Side-chain changes in an antibody Fv modelled against an immunity 53 family protein

The target is an immunity 53 family protein from Chitinophagaceae, or possibly one domain of it. The site lies on a short helical region and its neighbouring loops, which mix aromatic and polar side chains with exposed backbone. All structures and outcomes described here are computed predictions, and none comes from an assay.

The target sequence is: MISWIEQWFFENCDGYWEHENSISIQTSDNPGWIVEIDLSNTQLQDLSIPYSVIEISDRDWIGYSVVNKKFTGVGDIFKLEKIIELFKTLVDKYTGFQ

The starting antibody Fv is: VH: DVQLQESGPSLVKPSQTLSLTCSVTGDSISYEKWSWIRKFPGNRLEYMGFVAYYDLTEYNPSLKSRISITRDTSKNQYYLDLNSVTTEDTATYYCANAALEYWGQGTLVTVSA VL: DIVLTQSPATLSVTPGNSVSLSCRASQSVGSRLHWYQQKSHESPRLLIKYASESVSGIPSRFSGSGSGTDFTLSINSVETEDFGMYFCQQSFSQIPTFGGGTKLEIK

Folding the sequences together gives this model.
């Protein structure tokens, strides 16, 4: 997953975009993870997905949204890679380019 | 600021390899994408490809079997090799930075027998 | 490939008048569209980046608008130094493409 998001970021670089757009990964107070990916001027910029969460237990949950040109993924302490996988699924589903 | 300068032969025979050098001053080539572009007679511009850090490359699919872009960071230079040229490769060749903001002056390369 | 179609191919104008040049993309490029001027025997000169962003050293009479597939370069009160070729370029795909150009010439 890490090499995949590196490649996705590199493919979006045009000499300007990479200086205005960011990926952030932070811990949350739940505890858990918050992953935010700016989608401005990407193939996903017009995607709109309301927040949803799948919660199996207090220790097994994952949620995401795409709102205002931003992907936000959240999950428990063991979901960081799964959040990035979820983002990859969105890229694969909503882009016609490889 | 950043300056780019193309150099190489102005005349190449069909079936030979066209080889050009871009010399960059005012910035290091180690840290971003560095491009080759050509302009055909009749004012059509074609992006050819880039070389980036870690020697990562991407090429225009129309050229992919014939093109190689390489760099030498110790000389602050990057290179274009275009194999098996024909008269249709006659163009002015430019090097440019990733943003296509800084361009070399261009070098006309004529392919003829 | 993303095809950029520029129109008109040639635009004749009297100095002092204003003009608009069109660039249409075959698919959305967001705001990743840039405008260049090229005079004879010169390299392309960046005029507008990201559809509408100004570039240092470019006269304020040049402005850009649009997003998605339809883009316009506007030149308010054309000066004699503005005659030449104008190109649009997209950086949405990893391999950029250019439009076919618009020649701006004196009427």
């Amino acid at each position: 997953m890490i090499s995949w998001i590196e490649q996705w970021f590199f493919e979006n670089c045009d000499g300007y975009w990479e200086h205005e757009n960011s990926i952030s990964i932070q811990t949350s107070d739940n505890p858990g993870w918050i992953v935010e990916i700016d989608l401005s001027n990407t193939q996903l910029q017009d995607l709109s997905i309301p927040y949803s969460v799948i919660e199996i237990s207090d220790r097994d949950w994952i949620g995401y949204s795409v709102v205002n040109k931003k992907f936000t993924g959240v999950g428990d302490i063991f979901k960081l890679e799964k959040i990035i996988e979820l983002f990859k699924t969105l890229v694969d589903k909503y882009t016609g380019f490889q | 600021d950043v300056q780019l300068q193309e150099s190489g032969p102005s005349l190449v025979k069909p079936s030979q390899t066209l080889s050009l050098t871009c010399s960059v001053t005012g910035d290091s080539i180690s840290y971003e994408k560095w491009s080759w572009i050509r302009k055909f007679p009749g004012n059509r511009l074609e992006y050819m490809g880039f070389v980036a850090y870690y020697d990562l490359t991407e090429y225009n699919p129309s050229l992919k079997s014939r093109i190689s872009i390489t760099r030498d960071t110790s000389k602050n230079q990057y290179y274009l090799d275009l194999n098996s040229v024909t008269t249709e490769d006659t163009a002015t060749y430019y090097c440019a930075n990733a943003a296509l903001e800084y361009w070399g002056q261009g070098t006309l390369v004529t392919v003829s027998a | 490939d993303i095809v950029l179609t520029q129109s008109p191919a040639t635009l004749s104008v009297t100095p002092g008048n204003s003009v608009s040049l069109s660039c249409r993309a075959s698919q959305s490029v967001g705001s990743r569209l840039h405008w260049y001027q090229q005079k004879s025997h010169e390299s392309p000169r960046l005029l507008i980046k990201y559809a509408s962003e100004s570039v240092s050293g470019i006269p304020s009479r040049f402005s850009g608008s649009g997003s998605g597939t339809d883009f316009t370069l506007s030149i308010n009160s054309v000066e004699t130094e503005d005659f030449g070729m104008y190109f649009c370029q997209q950086s949405f795909s990893q391999i950029p493409t250019f439009g076919g150009g618009t020649k701006l010439e004196i009427k």

Heavy- and light-chain residues carry the prefixes H: and L:, and target residues have none. Numbering is sequential along each chain and follows no antibody scheme. Each design is made from, and compared with, the best so far, called the working design.

At the start, H:Phe50, H:Ala52 and H:Leu56 gather around Phe10, while H:Lys33 hydrogen-bonds to the backbone of Phe10 and Cys13. The light chain meets Asp14 through L:Arg32, L:Tyr50 and L:Ser91, and also reaches Tyr16 and the loop around Asn41.

Design 1 puts glycine in place of L:Gln94, a CDR-L3 residue resting on Glu11. The swap is predicted to be tolerated, without gain, and is not kept. The Glu11 contact disappears and H:Lys33 stops packing on Cys13, but L:Phe92 reaches Asn41 and L:Ser93 hydrogen-bonds to Gln43, which may compensate.

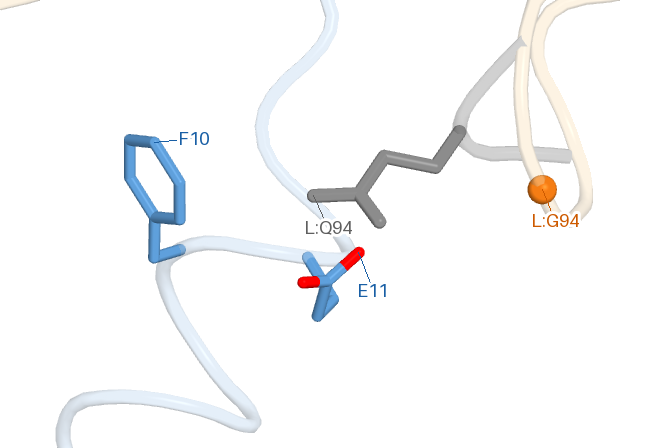
Glycine in place of L:Gln94 near Phe10 and Glu11, with the old side chain gray, the new residue orange and target residues blue, as in all close-ups. Each close-up shows one of several predicted models, with close polar atoms joined by dashes; the text follows the consensus of the predictions, so the two can differ.

Design 2 has proline in place of H:Tyr53, threonine in place of L:Gly30 and tyrosine in place of L:Arg32. The tyrosine only grazes Phe10, and the glycine Asn41 and Gln45. The CDR-L1 arginine forms a salt bridge with Asp14, hydrogen-bonds to Asn12 and the Asn41 backbone, and lies against Trp17. The predicted effect is strongly negative, and no reliable pose emerges. Losing the arginine is the likeliest cause, since tyrosine lacks its charge and multiple hydrogen-bond donors.

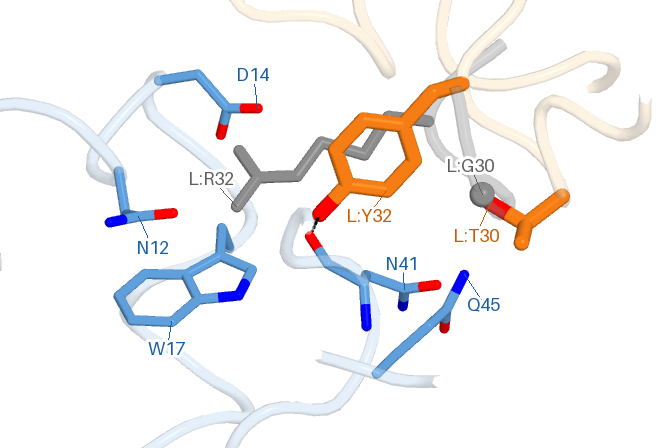
Tyrosine in place of L:Arg32 and threonine in place of L:Gly30, with Asn12, Asp14, Trp17 and Asn41.

Design 3 combines phenylalanine in place of H:Ala99, valine in place of both L:Gln27 and L:Lys49, and arginine in place of L:Ser91. The CDR-H3 alanine sits against Gly15 and Tyr16, the framework lysine lies on Tyr16, and the CDR-L3 serine hydrogen-bonds to Asp14; the glutamine has no stable contact. The result is far inferior by the score, with no dependable complex. Large side chains may crowd two snug positions, even though arginine complements Asp14 in charge.

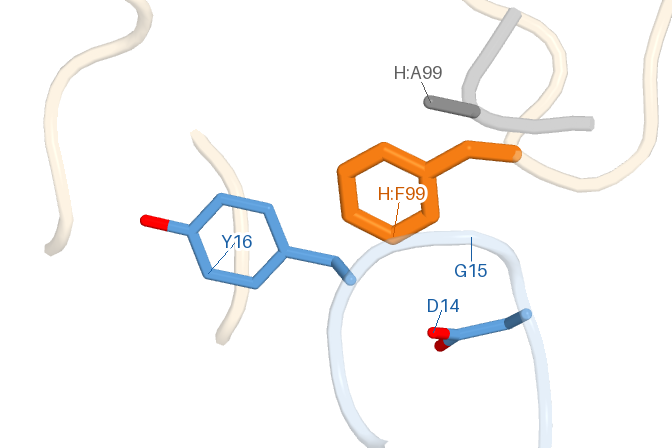
Phenylalanine in place of H:Ala99, with Asp14, Gly15 and Tyr16.

Design 4 places leucine at H:Ala52 and valine at H:Leu56, the CDR-H2 pair touching Phe10, with threonine at H:Ala99 and isoleucine at L:Lys49, both beside Tyr16. These swaps are predicted to be highly damaging, and the binding mode becomes uncertain. Either enlarged alanine could push the heavy chain away from the target.

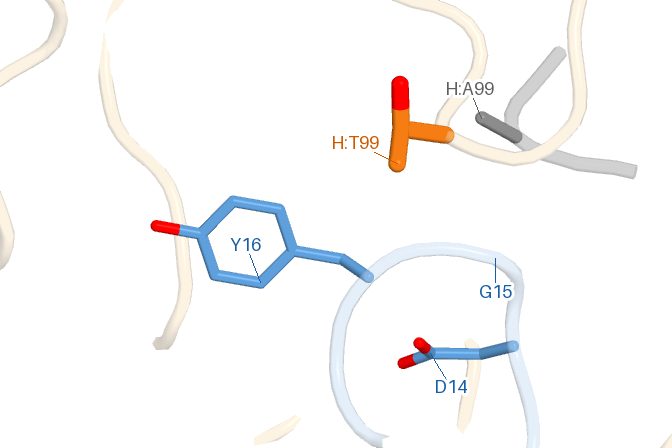
Threonine in place of H:Ala99, beside Asp14, Gly15 and Tyr16.

Design 5 has only valine in place of L:Gly30, the CDR-L1 residue that brushes Asn41 and Gln45. It is superior by the score and becomes the working design. Valine packs against both residues, apparently filling space that glycine leaves empty. Even polar side chains offer carbon surfaces on which a small hydrophobic group can rest.

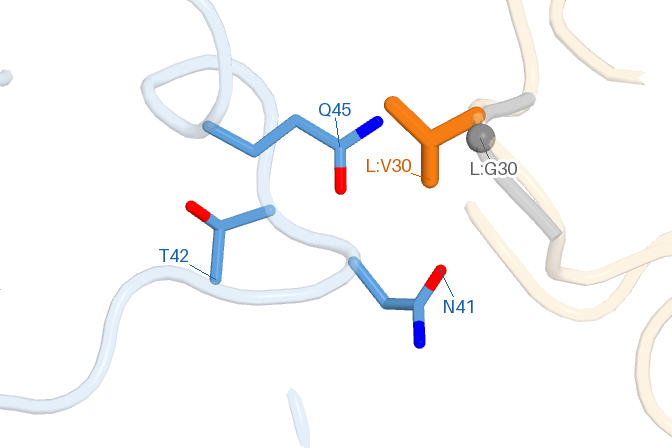
Valine in place of L:Gly30, with Asn41, Thr42 and Gln45.

Design 6 introduces leucine in place of H:Ala52 by Phe10, tyrosine in place of H:Ala98, isoleucine in place of L:Lys49 by Tyr16, and lysine in place of L:Ser91 by Asp14. H:Ala98 only skims Asp14 and Gly15. The predicted effect is severely negative, leaving no trustworthy pose. Tyrosine and lysine both add bulk near Asp14, so crowding is plausible, although no swap is isolated.

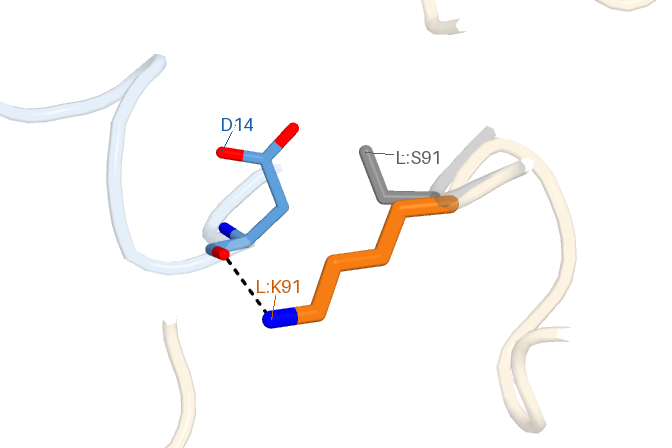
Lysine in place of L:Ser91, with Asp14.

Design 7 changes three heavy-chain alanines: serine in place of H:Ala52 at Phe10, and tyrosine and leucine in place of H:Ala98 and H:Ala99, along the stretch from Asp14 to Tyr16. It is much inferior by the score and cannot be placed with confidence. Gly15 lets CDR-H3 approach the target backbone closely, probably leaving little room for such side chains.

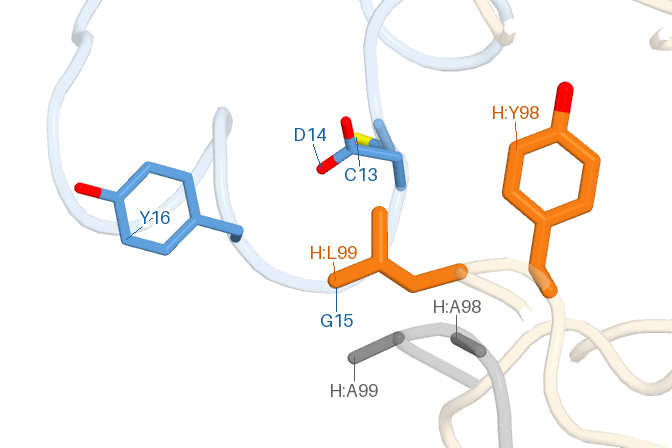
Tyrosine and leucine in place of H:Ala98 and H:Ala99, with Cys13 through Tyr16.

Design 8 has valine in place of H:Ala99 at Gly15 and Tyr16, isoleucine in place of L:Val30 at Asn41 and Gln45, and leucine in place of L:Phe92, which lies on Thr42 and Gln43 from CDR-L3. Together they are predicted to be very damaging, and no clear pose results. Enlargement at H:99 recurs among the failed designs, making it the main suspect.

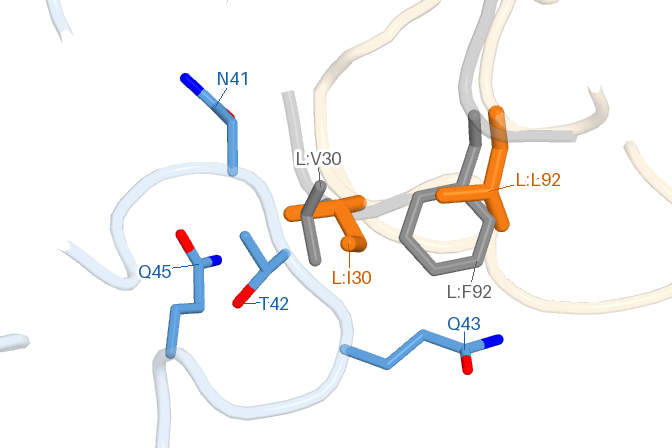
Isoleucine in place of L:Val30 and leucine in place of L:Phe92, with Asn41, Thr42, Gln43 and Gln45.

Design 9 puts serine in place of L:Val30, asparagine in place of L:Arg32, valine in place of L:Ser91 and alanine in place of L:Gln94. These residues contact the Asn41 loop, Asp14 and Glu11. The design is far inferior by the score, with an unresolved interface. Asp14 probably suffers most, as asparagine cannot supply the salt bridge and valine has no hydroxyl.

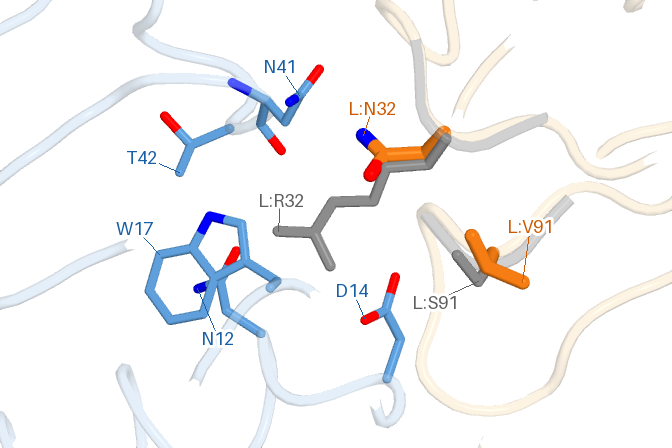
Asparagine in place of L:Arg32 and valine in place of L:Ser91, overlaid on the earlier design's pose with Asn12, Asp14, Trp17 and Asn41.

Design 10 has glycine in place of H:Ala99, removing the methyl group that touches Gly15 and Tyr16. The predicted effect is neutral, so the working design stands. Glycine hydrogen-bonds to Tyr16 through its backbone, perhaps offsetting the lost packing.

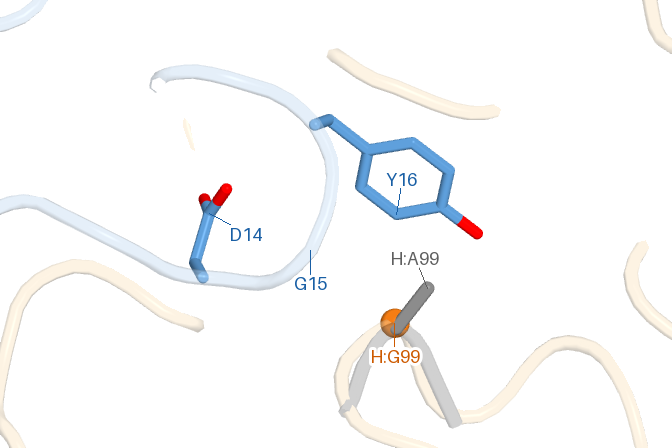
Glycine in place of H:Ala99, with Asp14, Gly15 and Tyr16.

Design 11 uses lysine in place of L:Ser31, whose backbone hydrogen-bonds to Asn41, alanine in place of L:Ser91 at Asp14, and tyrosine in place of L:Phe92 at Thr42 and Gln43. The combination is inferior by the score. Lysine and alanine retain only faint contact with Asn41 and Asp14, respectively, while tyrosine hydrogen-bonds to Gln43 but leaves Thr42. The new bond seemingly cannot repay those lost.

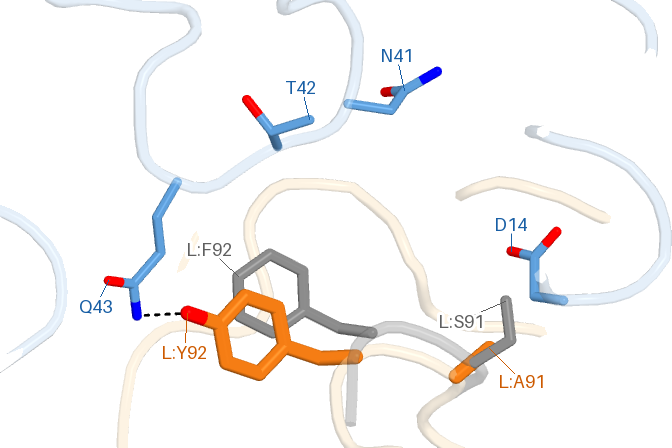
Tyrosine in place of L:Phe92 and alanine in place of L:Ser91, with Asp14, Thr42 and Gln43.

Design 12 has histidine in place of L:Arg32 and proline in place of L:Ser91, both partners of Asp14, with arginine in place of L:Lys49 at Tyr16 and isoleucine in place of L:Phe92 at Thr42 and Gln43. A large negative effect is predicted, and the pose is indeterminate. Histidine is short and mostly uncharged, and proline donates no hydrogen bond, so Asp14 is probably left poorly paired.

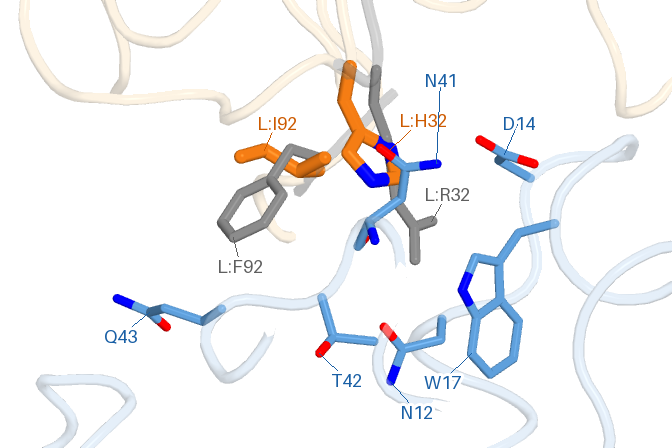
Histidine in place of L:Arg32 and isoleucine in place of L:Phe92, overlaid on the earlier design's pose with Asn12, Asp14, Asn41 and Gln43.

Design 13 alters CDR-L1, with glycine in place of L:Val30, asparagine in place of L:Ser31 and lysine in place of L:Arg32. All three touch Asn41, and the arginine also holds Asn12 and Asp14. The set is predicted to be severely damaging and yields no convincing complex. Lysine preserves the charge, suggesting that arginine's broad, flat guanidinium group matters too, though the accompanying swaps cloud that inference.

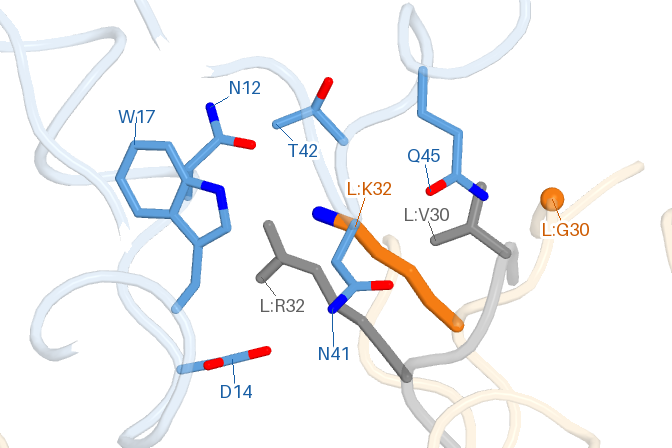
Lysine in place of L:Arg32 and glycine in place of L:Val30, with Asn12, Asp14, Asn41 and Gln45.

Design 14 brings isoleucine in place of H:Leu56 at Phe10, asparagine in place of H:Ala98 at the edge of Asp14 and Gly15, and tyrosine in place of L:Pro96, a CDR-L3 residue without lasting contact. The predicted effect is positive, and all three enter the working design. Isoleucine stays on Phe10, asparagine packs against Asp14 and Gly15, and tyrosine lightly touches Cys13 and Asp14. A closer fit around this loop may explain the gain, which cannot be assigned to one swap.

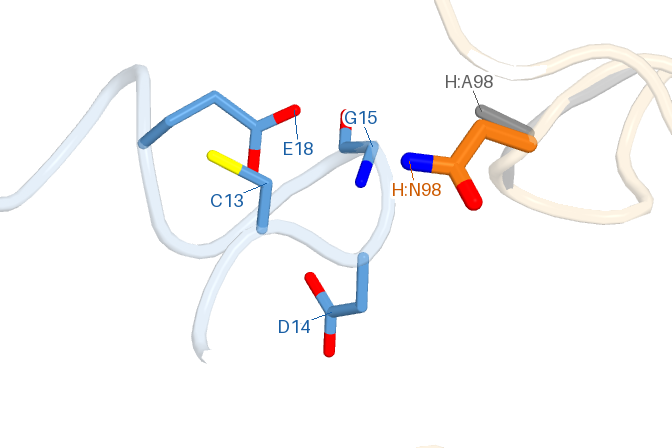
Asparagine in place of H:Ala98, with Cys13, Asp14, Gly15 and Glu18.

Design 15 has threonine in place of H:Ser30, a CDR-H1 residue clear of the target. The score is essentially unchanged, and the swap is not adopted. Threonine likewise makes no steady contact, consistent with a position outside the interface.

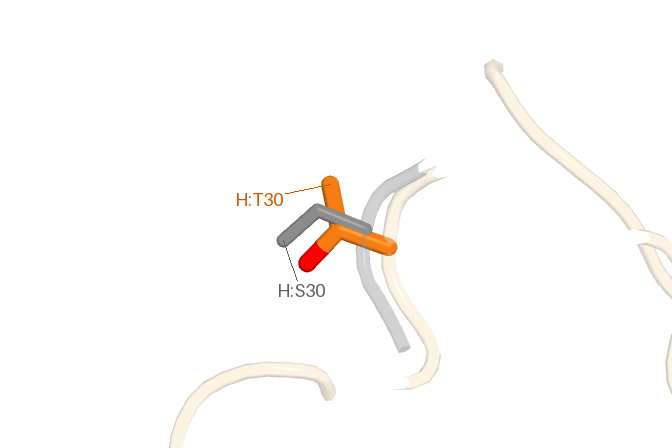
Threonine in place of H:Ser30, with no target residue close enough to draw.

Design 16 puts arginine in place of H:Tyr53 and leucine in place of H:Ile56, both now on Phe10, aspartate in place of L:Val30 at Asn41 and Gln45, and isoleucine in place of L:Lys49 at Tyr16. It proves far inferior by the score. Leucine and isoleucine preserve their positions' contacts, but arginine leaves Phe10 and aspartate keeps only Gln45. Exchanging packing groups for charged ones probably accounts for the loss.

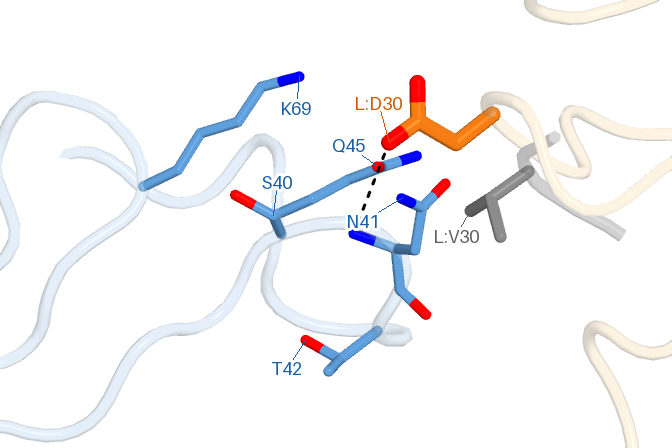
Aspartate in place of L:Val30, with Asn41, Thr42, Gln45 and Lys69.

Design 17 combines threonine in place of the outlying H:Ser30, glycine in place of H:Ala99 at Gly15 and Tyr16, glycine in place of L:Ser31 at Asn41, and leucine in place of L:Phe92 at Gln43. The set is predicted to be advantageous and is carried forward whole. The glycines make backbone hydrogen bonds to Tyr16 and Asn41, respectively, and H:Asn98 gains one to Glu18, although L:His34 leaves Tyr16. Leucine keeps Gln43 and, with L:Ile2 and L:Gln27, packs on Phe97 in the target's tail. Since each heavy-chain swap was neutral alone, this new hydrophobic patch is a plausible but unproven source of the gain.

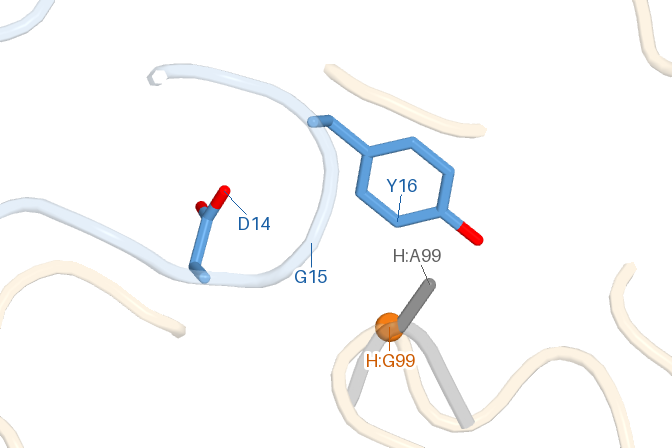
Glycine in place of H:Ala99, shown against Asp14, Gly15 and Tyr16.

Design 18 has threonine in place of L:Leu92, which touches Gln43 and Phe97. The predicted effect is negative, and leucine is retained. Threonine keeps Gln43, and the L:Ser28 backbone gains a hydrogen bond to it, but position 92, L:Ile2 and L:Gln27 all lose Phe97. L:Gln27 also loses its hydrogen bond to the Gln98 backbone. The shorter, more polar side chain seems unable to hold the tail.

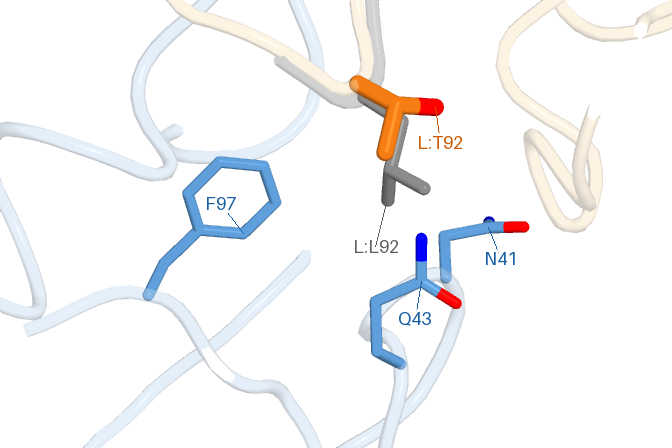
Threonine in place of L:Leu92, with Asn41, Gln43 and Phe97.

Design 17 is therefore the best overall, far superior to the start by the score and with a confidently predicted interface. It carries H:Thr30, H:Ile56, H:Asn98, H:Gly99, L:Val30, L:Gly31, L:Leu92 and L:Tyr96.

Its sequence is: VH: DVQLQESGPSLVKPSQTLSLTCSVTGDSITYEKWSWIRKFPGNRLEYMGFVAYYDITEYNPSLKSRISITRDTSKNQYYLDLNSVTTEDTATYYCANNGLEYWGQGTLVTVSA VL: DIVLTQSPATLSVTPGNSVSLSCRASQSVVGRLHWYQQKSHESPRLLIKYASESVSGIPSRFSGSGSGTDFTLSINSVETEDFGMYFCQQSLSQIYTFGGGTKLEIK

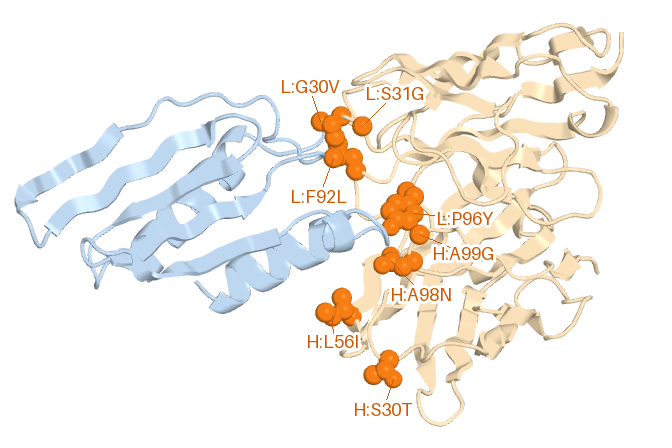
The final complex, with the target pale blue, the binder pale orange and side chains that differ from the start as orange spheres.

The predictions favor a binder organised around Asp14, with arginine at L:32 for the salt bridge and hydroxyl groups from L:Tyr50 and the small L:Ser91. Every design replacing the arginine or serine fares worse, though always with other swaps present. The neighbouring Gly15 and Tyr16 suit glycine or alanine at H:99 and a compact polar residue such as asparagine at H:98. Phe10 is best accommodated by the nonpolar group of H:Phe50, H:Ala52 and H:Ile56, with H:Lys33 bonding to its backbone.

On the other flank, the predictions favor valine at L:30 against Asn41 and Gln45, a small residue at L:31 that preserves the backbone bond to Asn41, and leucine at L:92 to bridge Gln43 and Phe97. They argue against anything larger than alanine at H:99, aromatic bulk at H:98, long cationic side chains at L:91, and charged or polar replacements for the residues that pack on Phe10, Asn41 and Phe97 from H:53, L:30 and L:92.